The nanobody covered a surface of the Neoptera protein RPAC2, a subunit shared by DNA-directed RNA polymerases I and III, where a helix bearing basic side chains lay beside a set of strands and their adjoining loops. The strands offered aromatic, polar and charged groups, as well as accessible backbone. All structures and outcomes described here were computed, and none was checked by experiment.

Target sequence: MGALAELAGDEKNGEGSRTFVFMNEGHTLGNALKTIISRYPEVDFCGYTIPHPTEQKLHFRIQSHRDRAVDILKRGLEDLEALCDHTIVTFETEMNNFNAMKVENT

Starting nanobody: QLQLVESGGGLVQAGGSMRLSCAASGFANIIAAGWHRQAPGKQRELVAKIDDDGTLYDDSVKGRFTISRDNTKNTVYLQMNSLKVEDTAVYYCAAFAEEGGEPETYWGQGTQVTVSS

In the starting model, the binder's CDR2 faced the helix around target Lys34, Ser38 and Arg39, while CDR3 lay across the strands near target Phe45, Thr49 and Arg61. Each mutant was made from, and compared with, the best design up to that point, called the working design.

The CDR2 replacement K49H was predicted to diminish binding severely. Binder Lys49 had hydrogen-bonded to the backbone of target Ser38 and Val43, and with histidine there the nanobody could not be placed reliably. Histidine is shorter and usually neutral, so it probably could not stand in for an ammonium group reaching toward backbone carbonyls. Lysine was kept.

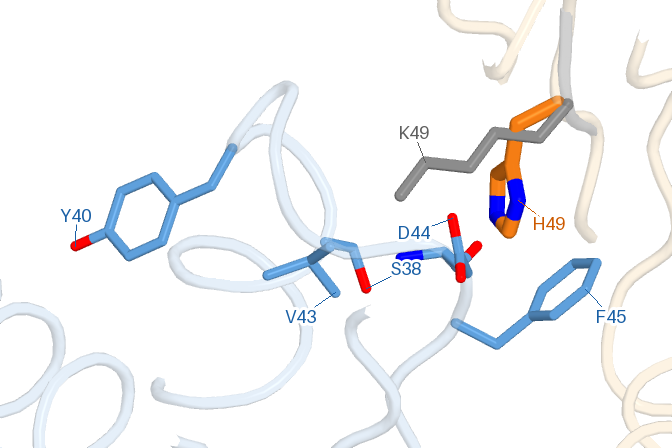
K49H laid onto the earlier pose near target Ser38 and Val43, with the old side chain gray, the new one orange and target residues blue. Dashes in these pictures mark polar contacts in a single prediction; some don't hold up in repeat predictions, and the text doesn't count them.

With D53V, also in CDR2, the modelled interface improved. Binder Asp53 had formed a salt bridge with target Lys34, whereas valine rested against Thr35 and Arg39 on the same helix. The neighbouring binder Asp52 took up a bridge to Lys34, so the loop apparently gained nonpolar contact without giving up its charge pairing. This mutant became the working design.

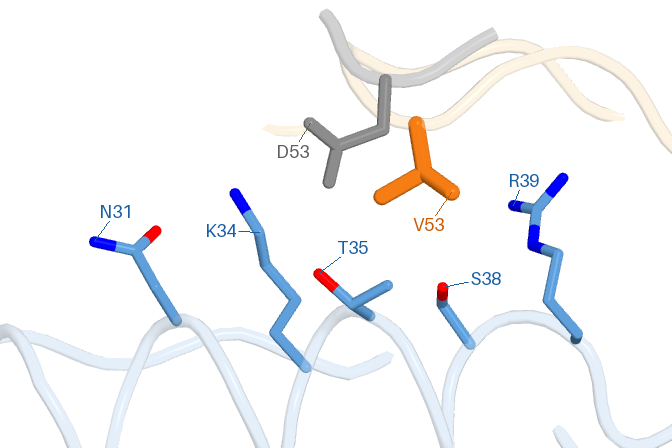
D53V beside target Lys34, Thr35 and Arg39.

T55E left predicted binding essentially unchanged. The backbone of CDR2 residue Thr55 had hydrogen-bonded to target Arg39, which the glutamate only grazed. Placing an acid near an arginine did not produce a salt bridge here, and threonine stayed.

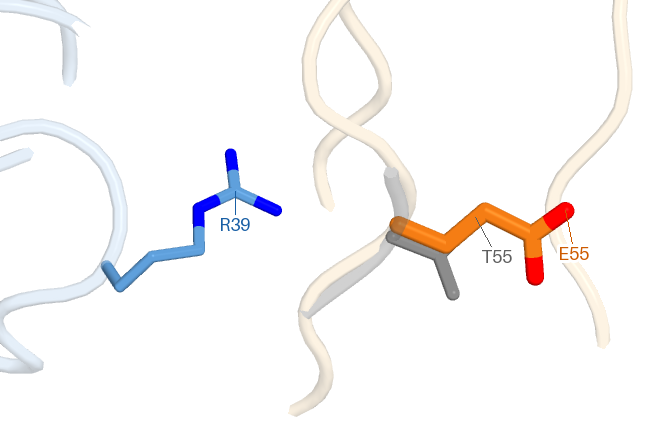
T55E beside target Arg39.

The modelled interface deteriorated with T105E, in CDR3. Binder Thr105 had touched target Phe45 and hydrogen-bonded to Gln63. Glutamate preserved both interactions and added contact with Gln63, but brought its negative charge close to target Asp44, while binder His36 lost touch with Phe45. Repulsion between the acids may have outweighed the added contact, and the replacement was dropped.

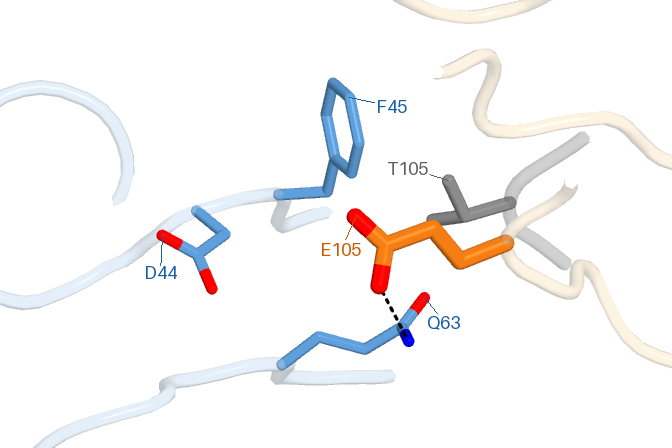
T105E with target Asp44, Phe45 and Gln63.

A32V+T105S, spanning CDR1 and CDR3, was predicted to boost binding. Both positions still lay against target Phe45, and serine retained the hydrogen bond to target Gln63. Around them, binder Glu104 gained a salt bridge with target Arg61, framework Trp107 met Phe45, and framework His36 moved from Phe45 to Asp44, although binder Phe96 lost contact with target Gly47. The nanobody seemed to settle more favorably on the strands, but the effect could not be assigned to either replacement alone. Both were carried forward.

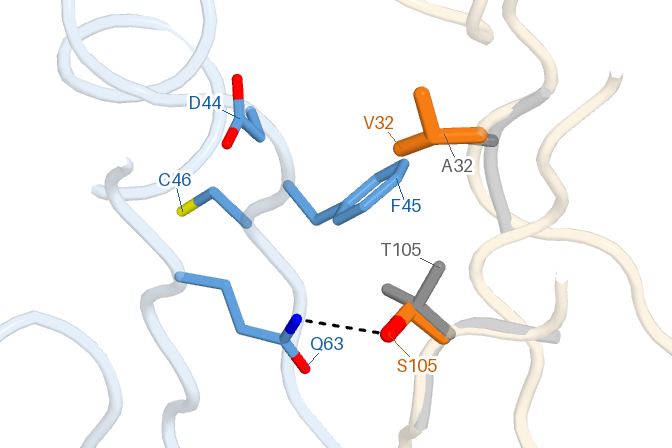
A32V+T105S around target Asp44, Phe45 and Gln63.

P103L, in CDR3, improved the modelled interface. Proline had touched target Thr49 and made a backbone hydrogen bond to target Arg61. Leucine kept that bond and spread across target Gly47, Tyr48, Thr49 and Arg61, and binder Gly101 gained a backbone hydrogen bond to Thr49. Fuller coverage of the strands plausibly outweighed two losses, the bond from binder Thr55 to target Arg39 and the contact of binder Glu102 with target Leu7. Leu103 joined the working design.

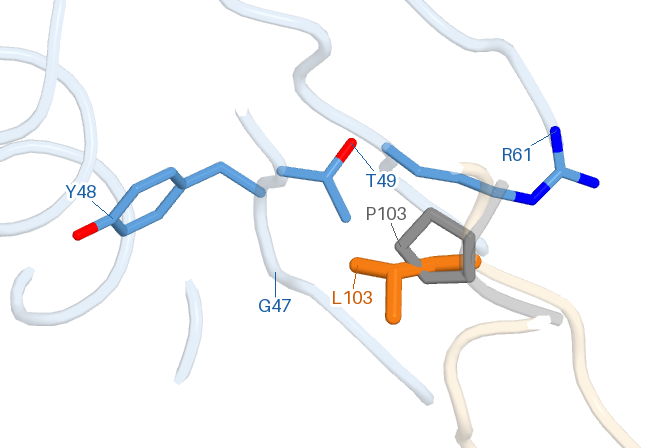
P103L over target Gly47, Tyr48, Thr49 and Arg61.

For K49D+E102D, in CDR2 and CDR3, the prediction was greatly diminished binding. Binder Lys49 had bonded to the backbone of target Ser38 and Val43, and binder Glu102 to target His59. The mutant adopted a different pose, with Asp49 now at target Leu7 and His59, and Asp102 at target Lys34 and the Tyr48 backbone. A carboxylate cannot donate lysine's hydrogen bonds, which could explain the rearrangement, though the replacements were not tested separately. Neither was kept.

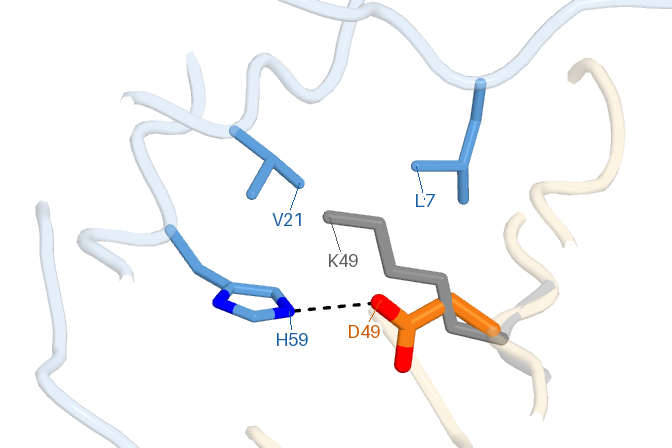
K49D near target Leu7, Val21 and His59, with the old binder laid onto the new pose.

F96W, in CDR3, made the modelled interface deteriorate sharply. Binder Phe96 had nestled against target Phe45, Cys46 and Arg61, whereas tryptophan met Phe45 and Gln63. Target Arg61 lost both its hydrogen bond with the binder's Leu103 backbone and its salt bridge with Glu104, and binder Ser105 left Phe45. The larger ring probably disturbed the fit of the surrounding loop, and phenylalanine was retained.

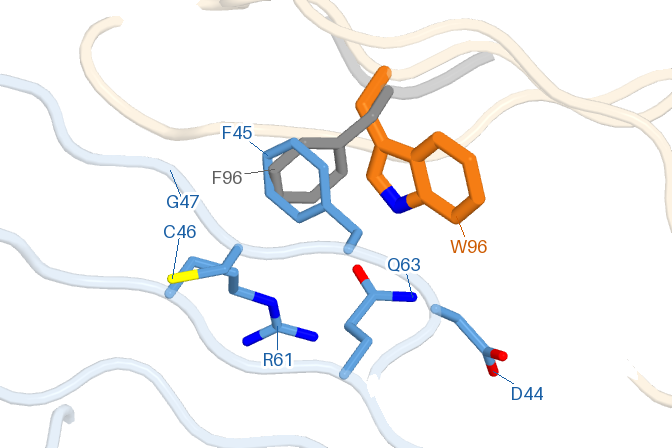
F96W among target Phe45, Cys46, Arg61 and Gln63.

L103S was predicted to diminish binding. Serine at this CDR3 position still touched target Arg61 and kept the backbone bond to it, but gave up leucine's contacts with target Gly47, Tyr48 and Thr49. Binder Thr55 regained its bond to target Arg39, evidently too little to compensate. This supported a role for nonpolar bulk over the strands, and leucine stayed.

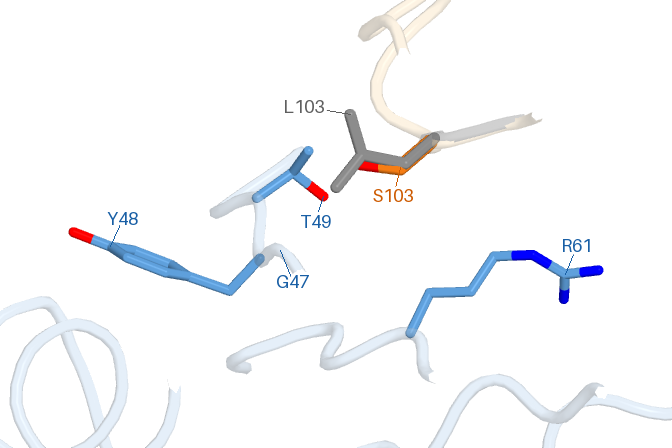
L103S over target Gly47, Tyr48, Thr49 and Arg61.

With F96Y, predicted binding was strongly diminished. Tyrosine touched the same target residues as phenylalanine, namely Phe45, Cys46 and Arg61. However, binder Leu103 and Glu104 lost their bonds to Arg61, and binder Glu102 no longer leaned on target His59, although the bond from binder Thr55 to target Arg39 returned. One added hydroxyl apparently sufficed to unsettle the neighbouring interactions, and the mutant was set aside.

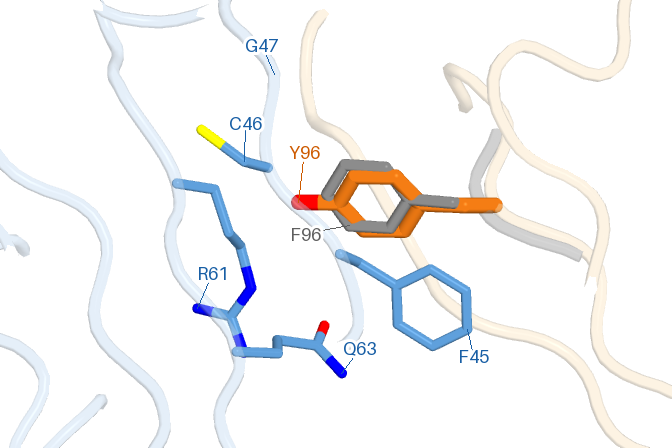
F96Y among target Phe45, Cys46 and Arg61.

The modelled interface deteriorated greatly with the CDR3 pair F96Y+G101A. Alanine kept glycine's backbone hydrogen bond to target Thr49 and reached target Pro51. Of the ring's former partners, tyrosine retained only Phe45, and the bonds from binder Leu103 and Glu104 to target Arg61 were again missing. Given its behaviour alone, F96Y was the likely cause, and neither replacement went forward.

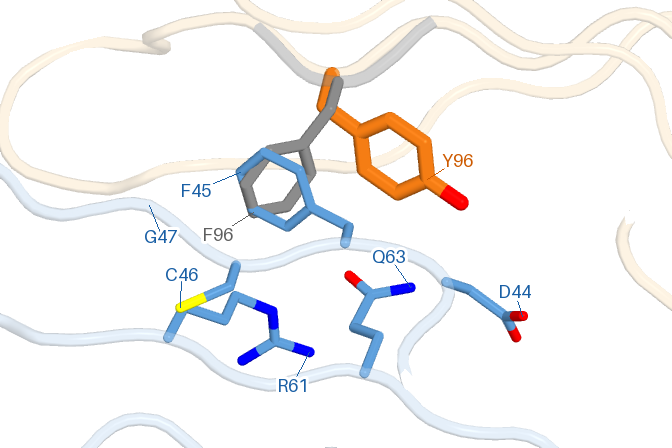
F96Y from the F96Y+G101A mutant, with target Phe45, Cys46 and Arg61.

L56K+F96L, in CDR2 and CDR3, was predicted to diminish binding. Binder Leu56 had rested on target Arg39, while lysine only skimmed the target from Ser38 to Pro41. Leu96 held on to target Phe45 and Arg61 but not Cys46. Binder Asp51 lost a salt bridge with Arg39, and binder Leu46 and Lys49 picked up contacts with target Asp44. Looser packing at either replaced position could have contributed, and both were left as they had been.

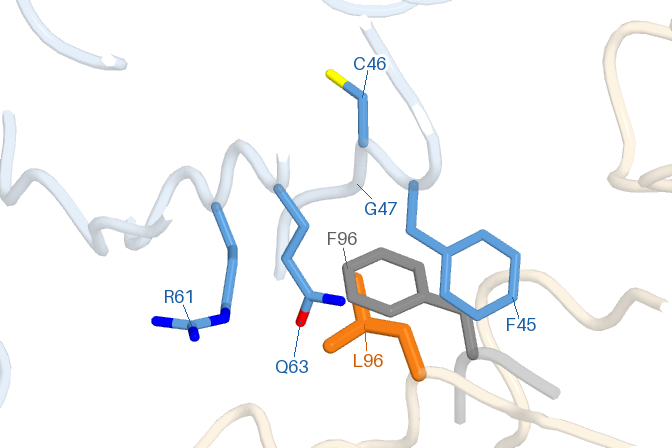
F96L from the L56K+F96L mutant, with target Phe45, Cys46 and Arg61.

K49I caused a severe deterioration of the modelled interface. No dependable placement of the nanobody emerged once isoleucine replaced the CDR2 lysine, whose hydrogen bonds to the backbone of target Ser38 and Val43 a hydrocarbon side chain cannot make. Those bonds appeared to matter far more than any repulsion between the lysine and nearby target Arg39. Lys49 remained.

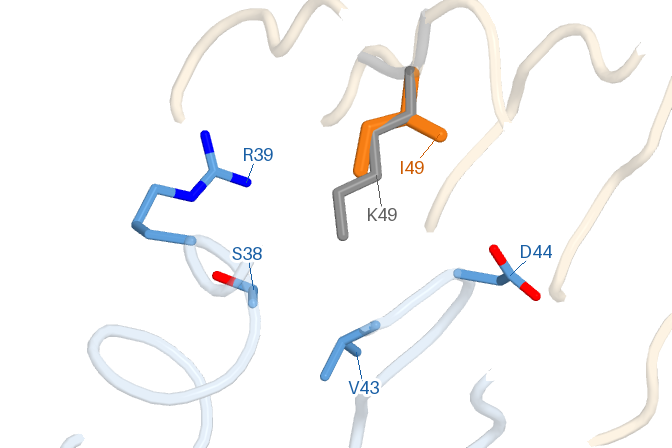
K49I laid onto the earlier pose near target Ser38, Arg39 and Val43.

G54D, in CDR2, was predicted to diminish binding. Glycine had made only glancing contact with target Arg39, and aspartate formed a salt bridge with it. In exchange, binder Asp51 lost its own bridge to that arginine and binder Val53 lost its contact with it. The new acid seemed to draw Arg39 away from existing partners, and it was not adopted.

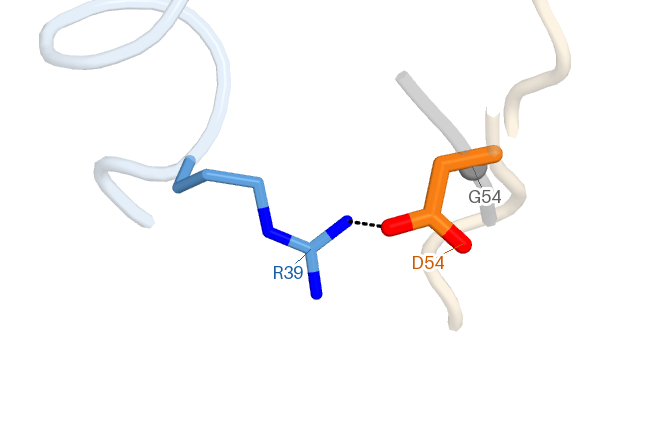
G54D beside target Arg39.

The modelled interface held steady with D52S. The salt bridge from this CDR2 position to target Lys34 became a hydrogen bond, suggesting that a neutral polar partner served the lysine about equally well. The working design kept aspartate.

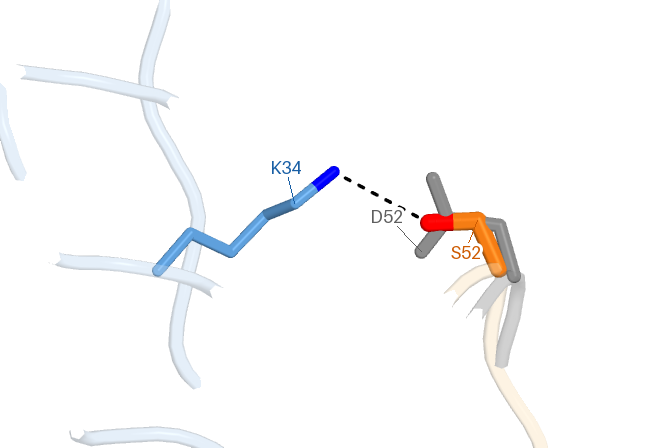
D52S beside target Lys34.

G101V made no appreciable difference to predicted binding. The CDR3 backbone still hydrogen-bonded to target Thr49, and valine added contact with target Pro51. There was apparently room for a side chain but little to gain from it, so glycine stayed.

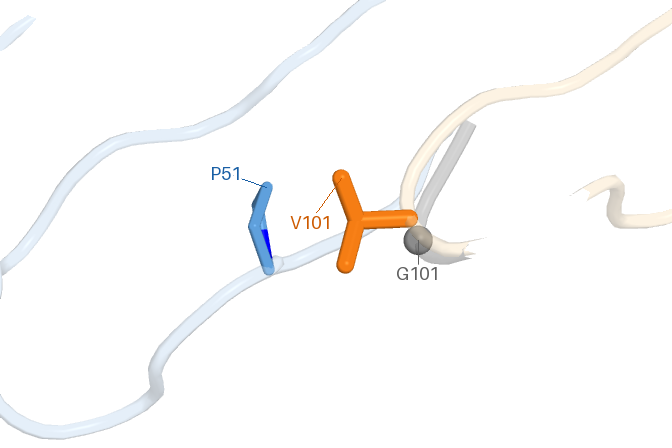
G101V beside target Pro51.

With S105I, the modelled interface deteriorated. Isoleucine at this CDR3 position lay against target Phe45 and Gln63, and binder His36 regained contact with Phe45, but serine's hydrogen bond to Gln63 was gone. Together with the glutamate mutant, this suggested a site suited to a small hydroxyl-bearing residue. Serine was retained.

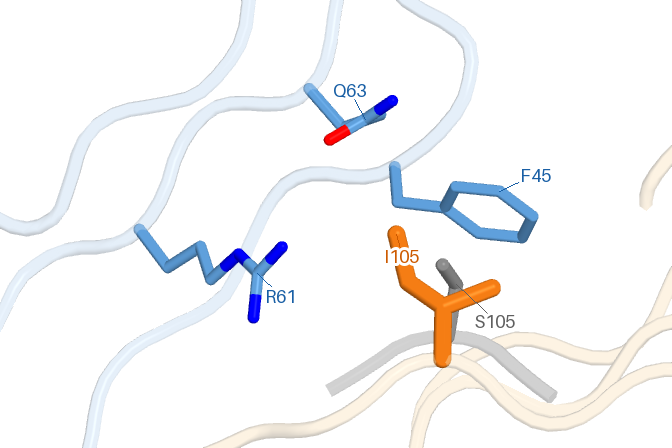
S105I with target Phe45, Arg61 and Gln63.

The CDR3 pair F96S+G101K was predicted to diminish binding greatly. Lys101 kept the backbone bond to target Thr49, touched target Pro51 and hydrogen-bonded to target His52. Ser96 reached only target Phe45, losing Cys46 and Arg61. The bond from binder Leu103 to Arg61 and the bridge from binder Asp51 to target Arg39 also disappeared. Loss of the ring would fit the other results at position 96, though a cost from the lysine could not be excluded. Neither replacement was kept.

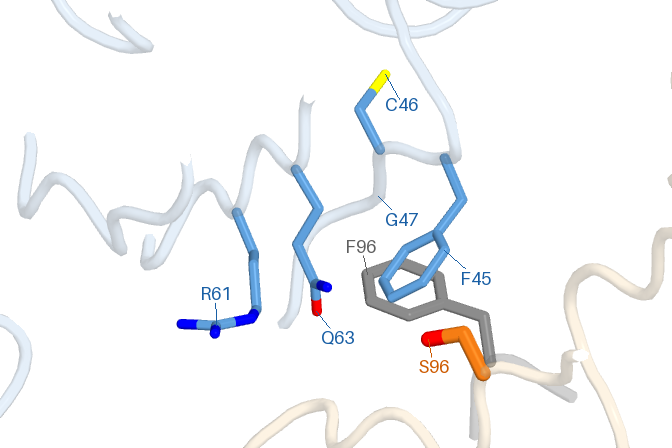
F96S from the F96S+G101K mutant, with target Phe45, Cys46 and Arg61.

The best design overall carried A32V+D53V+P103L+T105S. Its interface was modelled with confidence, and it was predicted to bind far better than the starting nanobody.

Final nanobody: QLQLVESGGGLVQAGGSMRLSCAASGFANIIVAGWHRQAPGKQRELVAKIDDVGTLYDDSVKGRFTISRDNTKNTVYLQMNSLKVEDTAVYYCAAFAEEGGELESYWGQGTQVTVSS

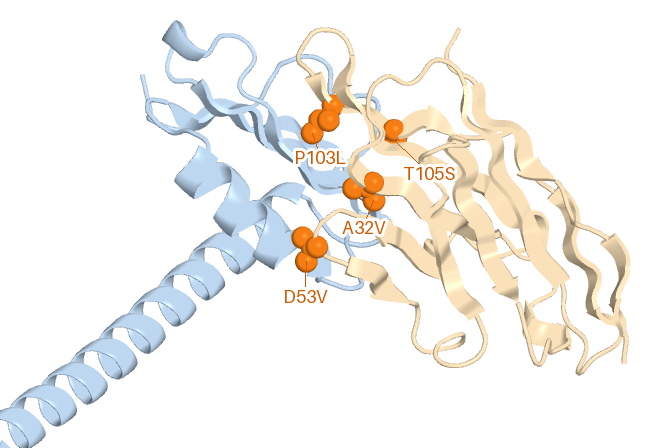
The whole final complex, with the target pale blue, the binder pale orange and the side chains that differ from the start as orange spheres.

Taken together, the predictions favored a binder anchored by Lys49 and Phe96. Position 49 called for a long, positively charged donor able to reach the backbone of target Ser38 and Val43, since every mutant lacking it lost or changed the pose. Position 96 called for a plain phenyl ring against target Phe45, Cys46 and Arg61, leaving binder Leu103 and Glu104 free to bond with that arginine. Around these anchors, the models preferred nonpolar side chains at binder position 53 on the helix and 103 on the strands, and a small hydroxyl-bearing residue at 105 beside target Gln63, with serine there accompanied by Val32.

Binder positions 52, 55 and 101 tolerated the single replacements tried, without predicted gain. The predictions disfavored enlarging the ring at 96, shrinking Leu103, placing an acid or a bulky hydrocarbon at 105, and adding an acid at 54 to compete for target Arg39. Mutants with smaller residues at 96 also fared poorly, though each carried a second replacement. New contacts were generally of little predicted value when the existing bonds to target Arg61 or the salt bridge to Arg39 were lost along the way.